# Nanobody designs against a BolA family transcriptional regulator

The target is a BolA family transcriptional regulator from unclassified Gammaproteobacteria.

Target sequence: MNDGDLIRERLLQAFAPTYLQVIDESEQHIGHAGYQGGGKHFAIMIASEAFKDLDRVSIHRKIYAVLSDRMPHAIHALRITVIKD

Starting nanobody and first parent sequence, numbered sequentially like the target: QVQLVESGGGVVQTGDSLMLSCTVSGHTSSVFLLGWFRQTPRKQREFVAAIYISTGVPIYGNSVKGRFTVSRDNAKNMVYLRMNSLKPEDTAVYFCAVKTNRDVYVRNPGEYDYWGQGTQVTVSS

Folding the sequences together gives this model.
């Protein structure tokens, strides 16, 4: 199971999203000054009823908590976009 | 290629329960998400419920939440929609549909790759 599939499976379990895209953006960051070559960059676009009435900081915190054991060594950076579905 | 056959539709009374089945055949290991949609003559297909096949996690439309339950039996390649507390407003043709691409837009019928023929559910007062 690659890291993108792992992220997807965990987010499905945790939030039952109505929209979910997980995009591996690691190649866009090869050669970037902060890129160390050991961890991957992912973009997450997500909508969930679980986020109803939560502010953006709370939503980001919940997503990071689901993935925290894989950071920073496997997952170096997350770009999170919360979508209204 | 995936084939879908709905069954279990019929005529029932307000307040009754009914269970629909969707039998999935063909390349069943490619199925990522199975959704239930319904359509009345007036309009567009409405999202009813969906289930992620690998995890069994369900998603419900607002109009059916608390009344309908979606479940799966992966050994039989079947997904079920149990409809409780049926109302005349639930009268529609019900379709099951499958998405094999893992980019998830659960409520959008245009994102589903394979569709069944539909089964009629009629709820009389």
């Amino acid at each position: 199971m690659n890291d993108g599939d792992l992220i997807r499976e965990r987010l499905l379990q945790a939030f039952a999203p109505t929209y979910l895209q997980v995009i591996d953006e690691s190649e866009q960051h090869i050669g970037h000054a902060g890129y160390q070559g050991g961890g991957k960059h992912f973009a997450i676009m997500i909508a969930s009823e679980a986020f109803k009435d939560l502010d953006r900081v709370s939503i980001h915190r919940k997503i990071y908590a689901v993935l925290s054991d894989r950071m920073p060594h496997a997952i170096h950076a997350l770009r999170i976009t919360v979508i209204k579905d | 290629q995936v084939q879908l056959v709905e069954s279990g539709g019929g005529v029932v009374q307000t307040g009754d329960s009914l269970m629909l089945s969707c039998t999935v055949s063909g390349h069943t290991s490619s199925v990522f998400l199975l959704g239930w949609f319904r359509q009345t003559p007036r309009k567009q297909r409405e999202f009813v419920a969906a289930i992620y096949i690998s995890t069994g996690v369900p998603i419900y439309g607002n109009s059916v939440k608390g009344r309908f339950t979606v479940s799966r039996d992966n050994a039989k390649n079947m997904v079920y929609l149990r409809m409780n507390s049926l109302k005349p407003e639930d009268t529609a043709v019900y379709f099951c549909a499958v998405k094999t691409n893992r980019d998830v837009y659960v409520r959008n019928p245009g994102e589903y790759d394979y569709w069944g023929q539909g089964t009629q559910v009629t709820v009389s007062s």

All structures and effects described here are computed predictions, and none has been confirmed by experiment.

## Y52F

Is binding lost with Y52F? Yes, predicted binding declines. In the parent sequence, the binder's Y52 in CDR2 packs against the target's L12 and hydrogen-bonds to the backbone of its P17. Phenylalanine keeps the ring but lacks the hydroxyl, and the design has no reliable docked position. This suggests that the hydrogen bond helps locate the binder.

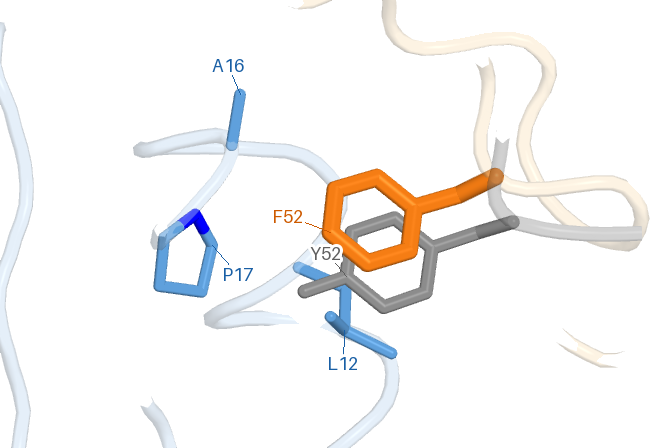
Y52F beside the target's L12, A16 and P17, with the old side chain gray, the new one orange and target residues blue. The close-ups each come from a single predicted structure, whose polar contacts are dashed; a bond that most other predictions lack is treated as absent in the text.

## V57A/D103Y/V106W

What consequence does V57A/D103Y/V106W have for binding? Predicted binding becomes weaker. The binder's V57 rests on the target's Q13 and A16, while in CDR3, D103 meets target Q21 and V106 packs on target T18 and pairs with its backbone. One side chain shrinks and two grow, but with no dependable model of the complex, the loss cannot be assigned among them.

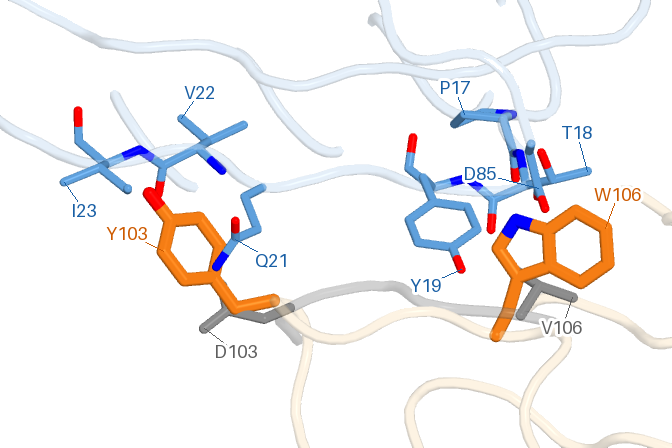
V106W and D103Y, laid onto the parent's pose, near target T18, Y19 and Q21.

## D103M

Should I expect D103M to leave binding intact, or change it? Expect it to stay about intact. Methionine packs against the target's Q21 as aspartate does, so the negative charge seems unnecessary. The binder's neighboring V104 stops packing on target Y19 and L20, at no evident cost. The parent sequence is retained.

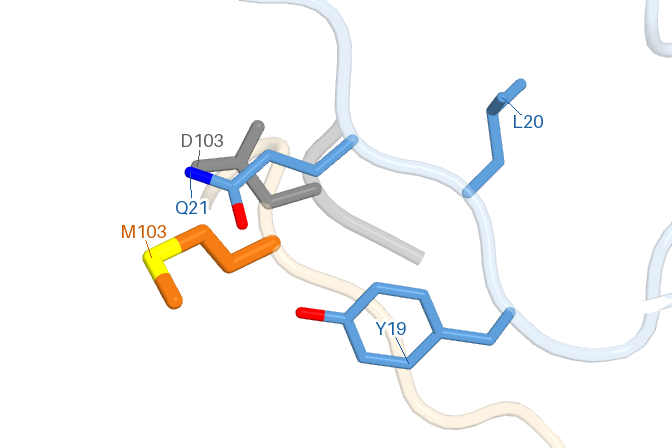
D103M with target Y19, L20 and Q21.

## Y52W/R102K/V106Y

I need a binder at least as good as the parent sequence. Does Y52W/R102K/V106Y clear that bar? No, it is predicted to fall short. Tryptophan removes the binder's Y52 hydroxyl, and tyrosine adds bulk where V106 lies against target T18. Lysine keeps the charge with which R102 forms a salt bridge to target D5. The placement of this design is uncertain, and no single replacement can be blamed.

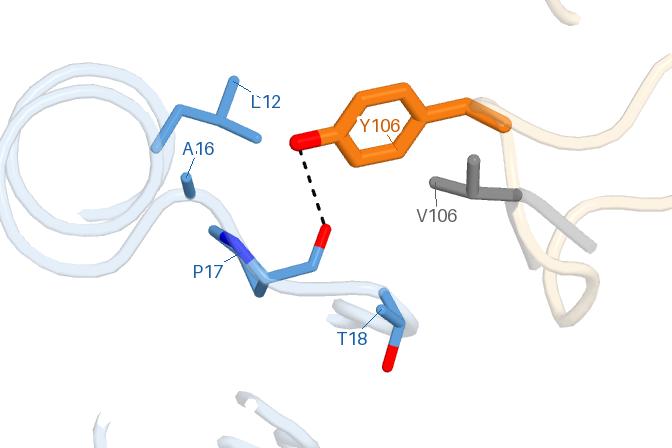
V106Y near target A16, P17 and T18.

## Y52S

Does Y52S weaken or strengthen the association with the target? It weakens it in the prediction, and no convincing complex emerges. Serine has a hydroxyl, but is probably too short to reach the target's P17 backbone or cover L12. Taken with Y52F, this suggests that the position needs both ring and hydroxyl.

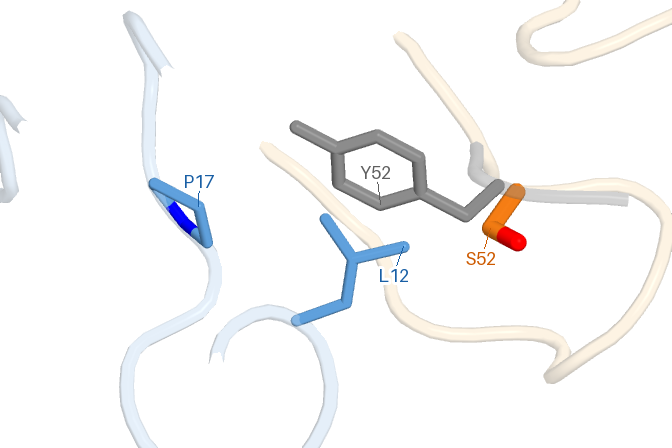
Y52S, laid onto the parent's pose, with target L12 and P17.

## Y52R/P58R/I59V

Judge Y52R/P58R/I59V: does binding drop? Yes, predicted binding drops. In the parent's CDR2, P58 only grazes the target's A16, while I59 packs against it. This design trades tyrosine and a rigid proline for flexible cations and shortens the isoleucine. Losing Y52 could be enough, but the docking is too uncertain to separate the effects.

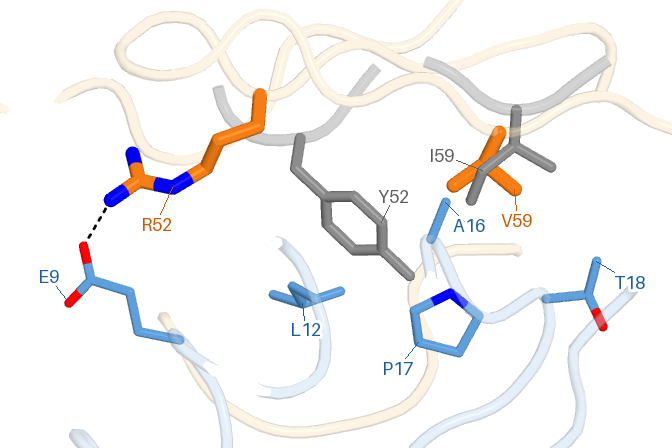
I59V and Y52R among target L12, A16, P17 and T18.

## R102E

Is binding lost with R102E? Yes, it is expected to decline. The binder's R102 forms a salt bridge with D5 on the target's helix and packs against target R8 despite their like charges. Glutamate might seem to suit R8, but it would repel D5. The design finds no trustworthy placement, suggesting that pairing with D5 matters more.

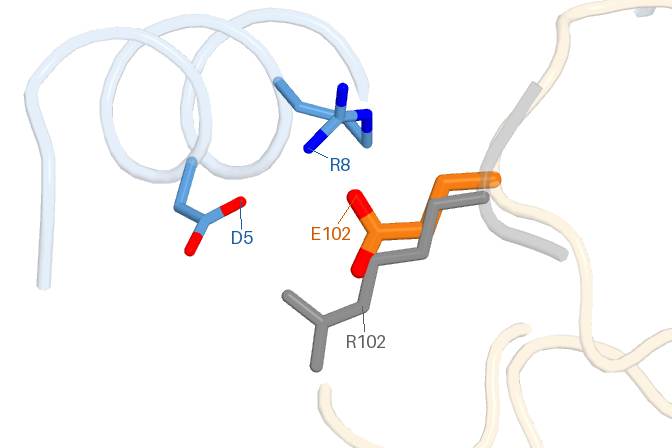
R102E, laid onto the parent's pose, with target D5 and R8.

## I59W/R102D/D103T

What does I59W/R102D/D103T do to binding? Computed binding becomes weaker, and the docking is unresolved. Tryptophan puts a large ring where the binder's I59 meets target A16, and threonine alters the contact with target Q21. Aspartate reverses the charge facing target D5, a plausible liability after R102E, though it is not isolated here.

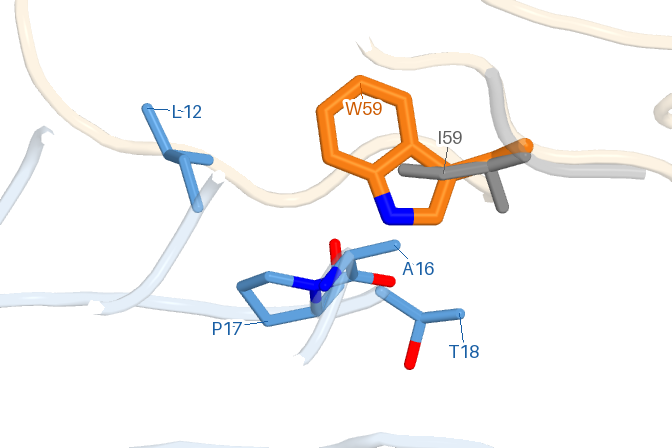
I59W near target A16, P17 and T18.

## R107Q

Should I expect R107Q to leave binding intact, or change it? Expect a change for the worse. The binder's R107 in CDR3 packs on the target's T18 and forms a salt bridge with its E49. Glutamine is shorter and neutral, and the design has no reliable pose. A positive charge with long reach probably anchors this end of the loop.

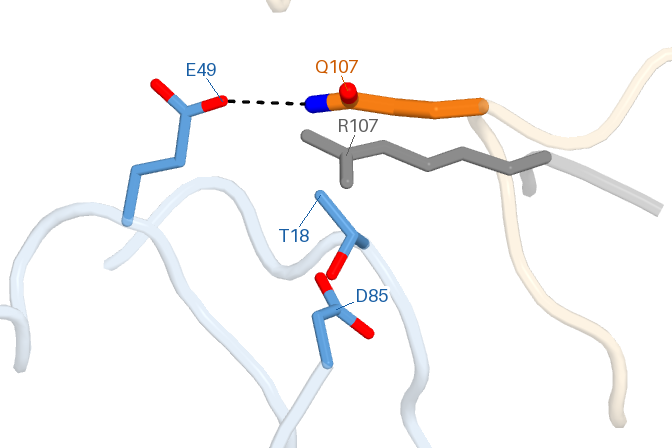
R107Q with target T18, E49 and D85.

## Y52L/R102T/R107G

Is Y52L/R102T/R107G at least as good as the parent sequence? No, it falls short in the prediction. It removes the binder groups that hydrogen-bond to target P17 and form salt bridges with target D5 and E49. No credible complex is modelled, and any of these losses could contribute.

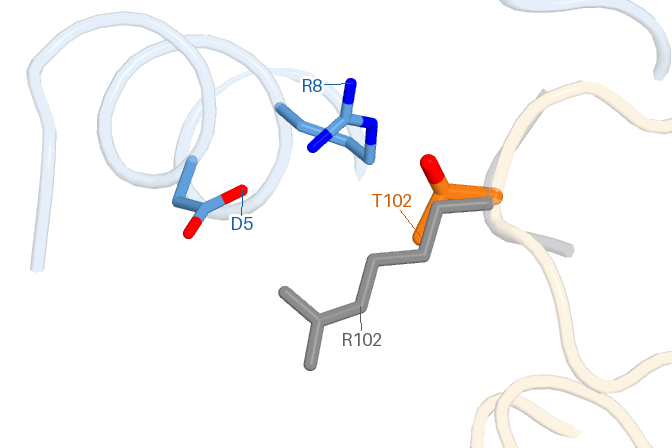
R102T, laid onto the parent's pose, with target D5 and R8.

## V104L

Does V104L weaken or strengthen the association? It is predicted to weaken it. The binder's V104 packs on Y19 and L20 of a target strand and hydrogen-bonds to L20, backbone to backbone. Leucine is longer and branches farther out, so it may fit poorly, but without a dependable pose the cause remains unclear.

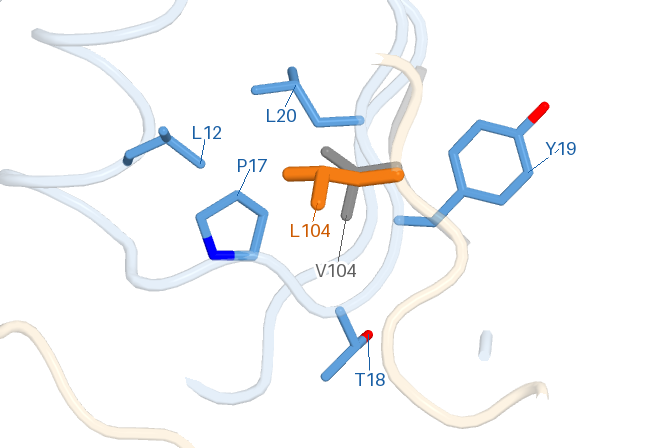
V104L beside target T18, Y19 and L20.

## T55V

Judge T55V: does binding drop? No, predicted binding climbs sharply. The binder's T55 in CDR2 only brushes E9 and Q13 on the target's helix, whereas valine packs against E9 and L12. Exchanging a hydroxyl for a methyl keeps the shape and likely suits the nonpolar surface of L12.

The binder's I59 also gains packing on target T18, while V104 loses its contacts with target Y19 and L20, including the hydrogen bond. This design becomes the parent sequence.

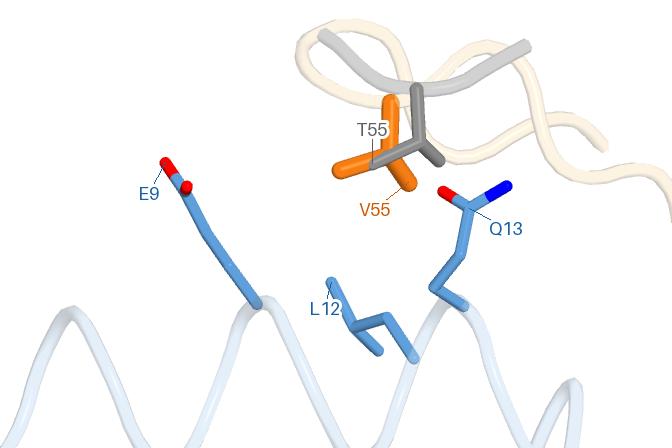
T55V with target E9, L12 and Q13.

## V57T

Is binding lost with V57T? Yes, modelled binding declines. Threonine keeps the binder's contact with target A16 but loses the one with Q13. This is the previous exchange in reverse, and it suggests that this stretch of CDR2 is better kept nonpolar. The binder's V104 regains its packing and backbone hydrogen bond, yet that does not compensate.

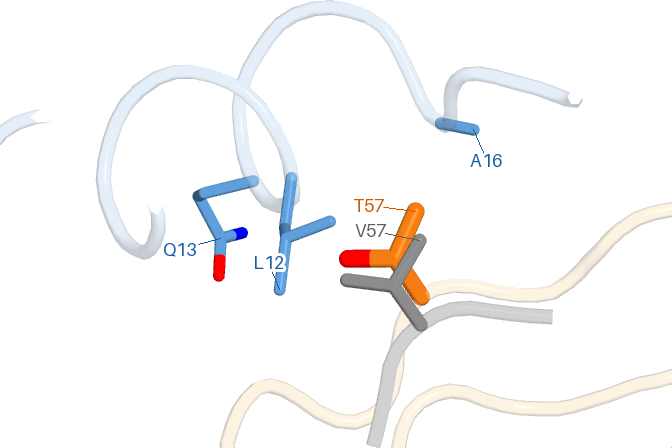
V57T with target L12, Q13 and A16.

## R102K

What consequence does R102K have for binding? Essentially none is predicted. Like arginine, lysine forms a salt bridge with target D5 and packs against the like-charged target R8. Either long, positive side chain appears to serve. The parent sequence keeps R102.

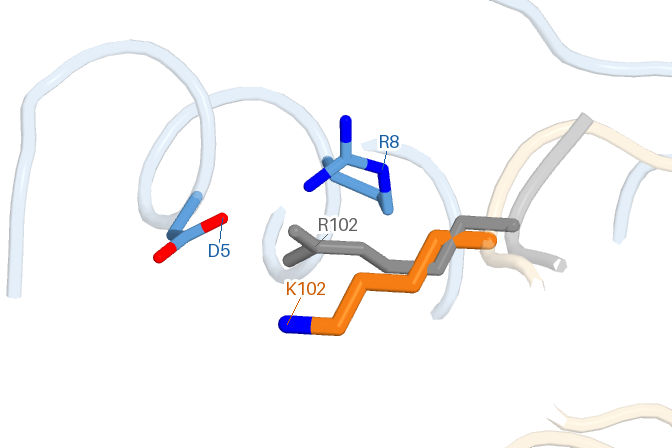
R102K with target D5 and R8.

## R102K/N108R/E111S

Should I expect R102K/N108R/E111S to leave binding intact, or change it? Expect a change for the better. The binder's K102 preserves the contacts with target D5 and R8. Its N108 has no persistent partner, but R108 forms a salt bridge with D85, the last residue of the target sequence. Binder position 111 makes no lasting contact before or after.

Since R102K alone is neutral, the new bridge is a plausible source of the gain. Removing a negative charge with E111S may also help, and the two are not separated. All three replacements enter the parent sequence, in which the binder's R107 also engages target D85.

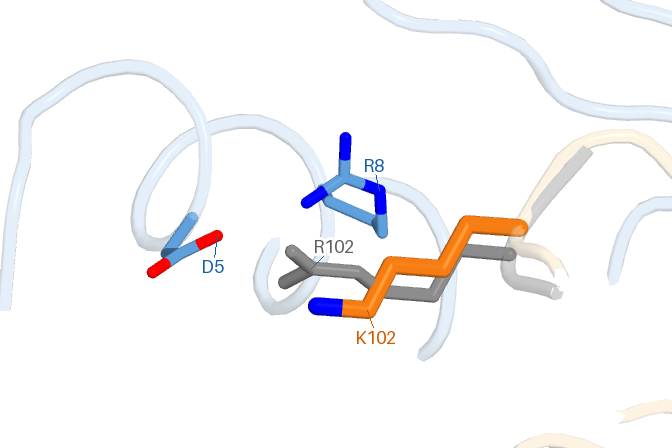
R102K, as part of this design, with target D5 and R8.

## S54A/I59L/D103L

Does S54A/I59L/D103L match or beat the parent sequence? No, it is predicted to fall short. Alanine gives up the binder's faint S54 contact with target E9. L59 still packs on target A16 and T18, and L103 adds target Y19 to its contact with Q21.

The binder's V104 recovers its hydrogen bond to target L20, but R107 and R108 both lose their salt bridges to target D85. That loss may explain the decline, though which replacement causes it is unknown.

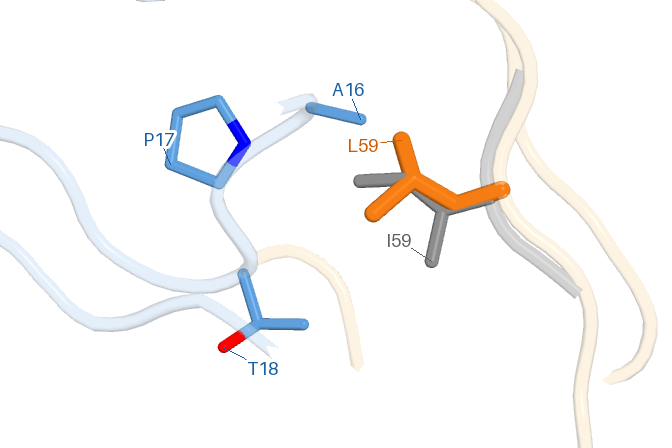
I59L with target A16, P17 and T18.

## Y52F/D103G/R107N

Does Y52F/D103G/R107N weaken or strengthen the association? It greatly weakens the predicted association, leaving no credible pose. The design removes the hydroxyl that bonds to target P17 and the side chain that meets target Q21. It also removes the binder's R107, which now bridges target E49 and D85 and hydrogen-bonds to the D85 backbone. Earlier single replacements at 52 and 107 make both likely contributors.

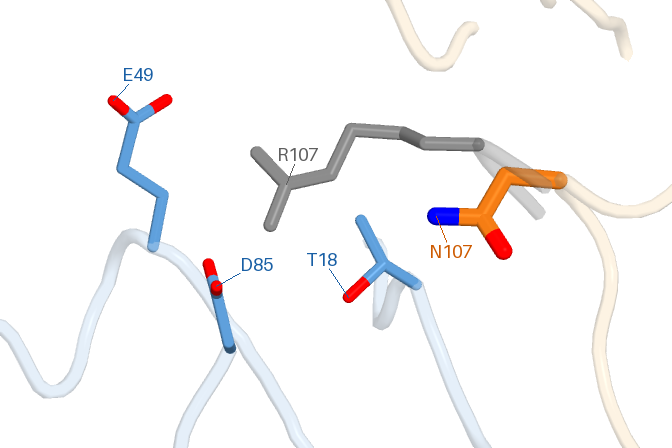
R107N with target T18, E49 and D85.

## Y52R

Judge Y52R: does binding drop? Yes, predicted binding drops steeply, and the docking becomes unreliable. Arginine can donate hydrogen bonds, but it probably cannot reproduce the way tyrosine lies on target L12 while holding a hydroxyl at the P17 backbone. Even the improved parent sequence appears to depend on Y52.

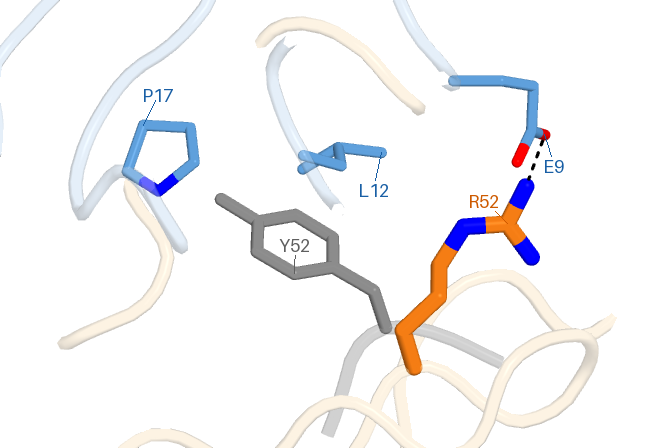
Y52R with target E9, L12 and P17.

## D103N

Is binding lost with D103N? No, it is predicted to be preserved. Asparagine keeps the contact with target Q21 and adds packing and a hydrogen bond to target Y19. These additions bring no clear gain, and as with methionine, losing the charge seems harmless. The parent sequence keeps D103.

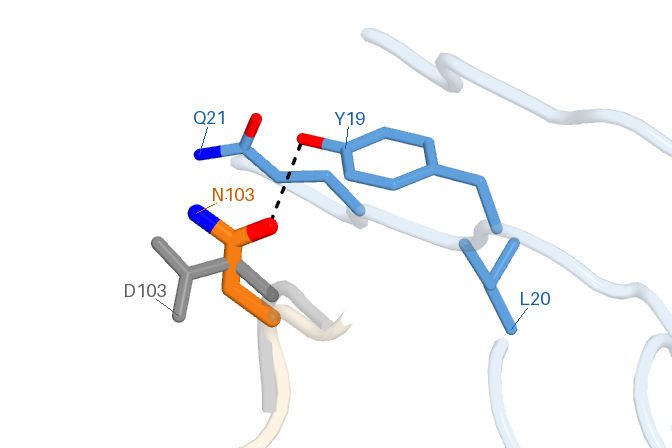
D103N with target Y19, L20 and Q21.

## What this target wants from a binder

The best design carries T55V/R102K/N108R/E111S. It is predicted to bind far better than the starting nanobody, and its interface is modelled with confidence.

Its sequence is: QVQLVESGGGVVQTGDSLMLSCTVSGHTSSVFLLGWFRQTPRKQREFVAAIYISVGVPIYGNSVKGRFTVSRDNAKNMVYLRMNSLKPEDTAVYFCAVKTNKDVYVRRPGSYDYWGQGTQVTVSS

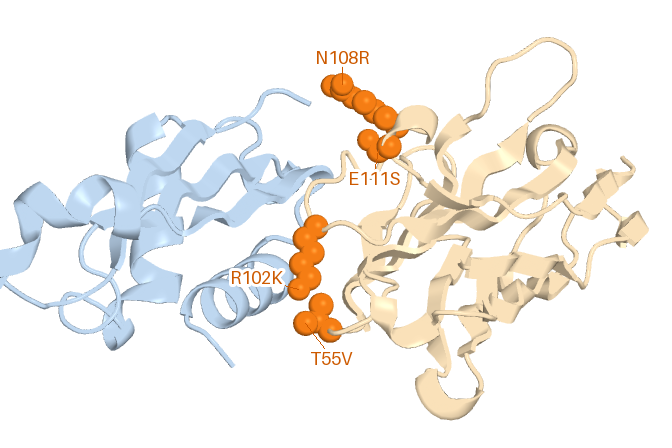
The whole final complex, with the target pale blue, the binder pale orange and side chains that differ from the start as orange spheres.

The predictions favor nonpolar packing along the target's helix and the adjoining loop. The binder's F32, V55, V57 and I59 together cover target R8, E9, L12, Q13, A16 and T18, and valine does better than threonine at both 55 and 57. Binder position 52 calls for tyrosine, whose ring meets target L12 and whose hydroxyl reaches the P17 backbone. Every design that replaces it fares worse.

In CDR3, the predictions favor long, positive side chains facing the target's acidic residues: arginine or lysine at 102 for D5, arginine at 107 for E49 and D85, and probably arginine at 108 for D85. Between them, the binder's Y105 packs on target Y19 and D85, and V106 pairs with the backbone of target T18. Binder position 103 accepts aspartate, methionine or asparagine.

The changes to avoid are a negative charge at binder position 102, loss of the charge at 107, and leucine at 104, even though the best design does without the original V104 contacts. Large aromatics at 59 and 106 appear only in weaker designs with several replacements, so the case against them is tentative.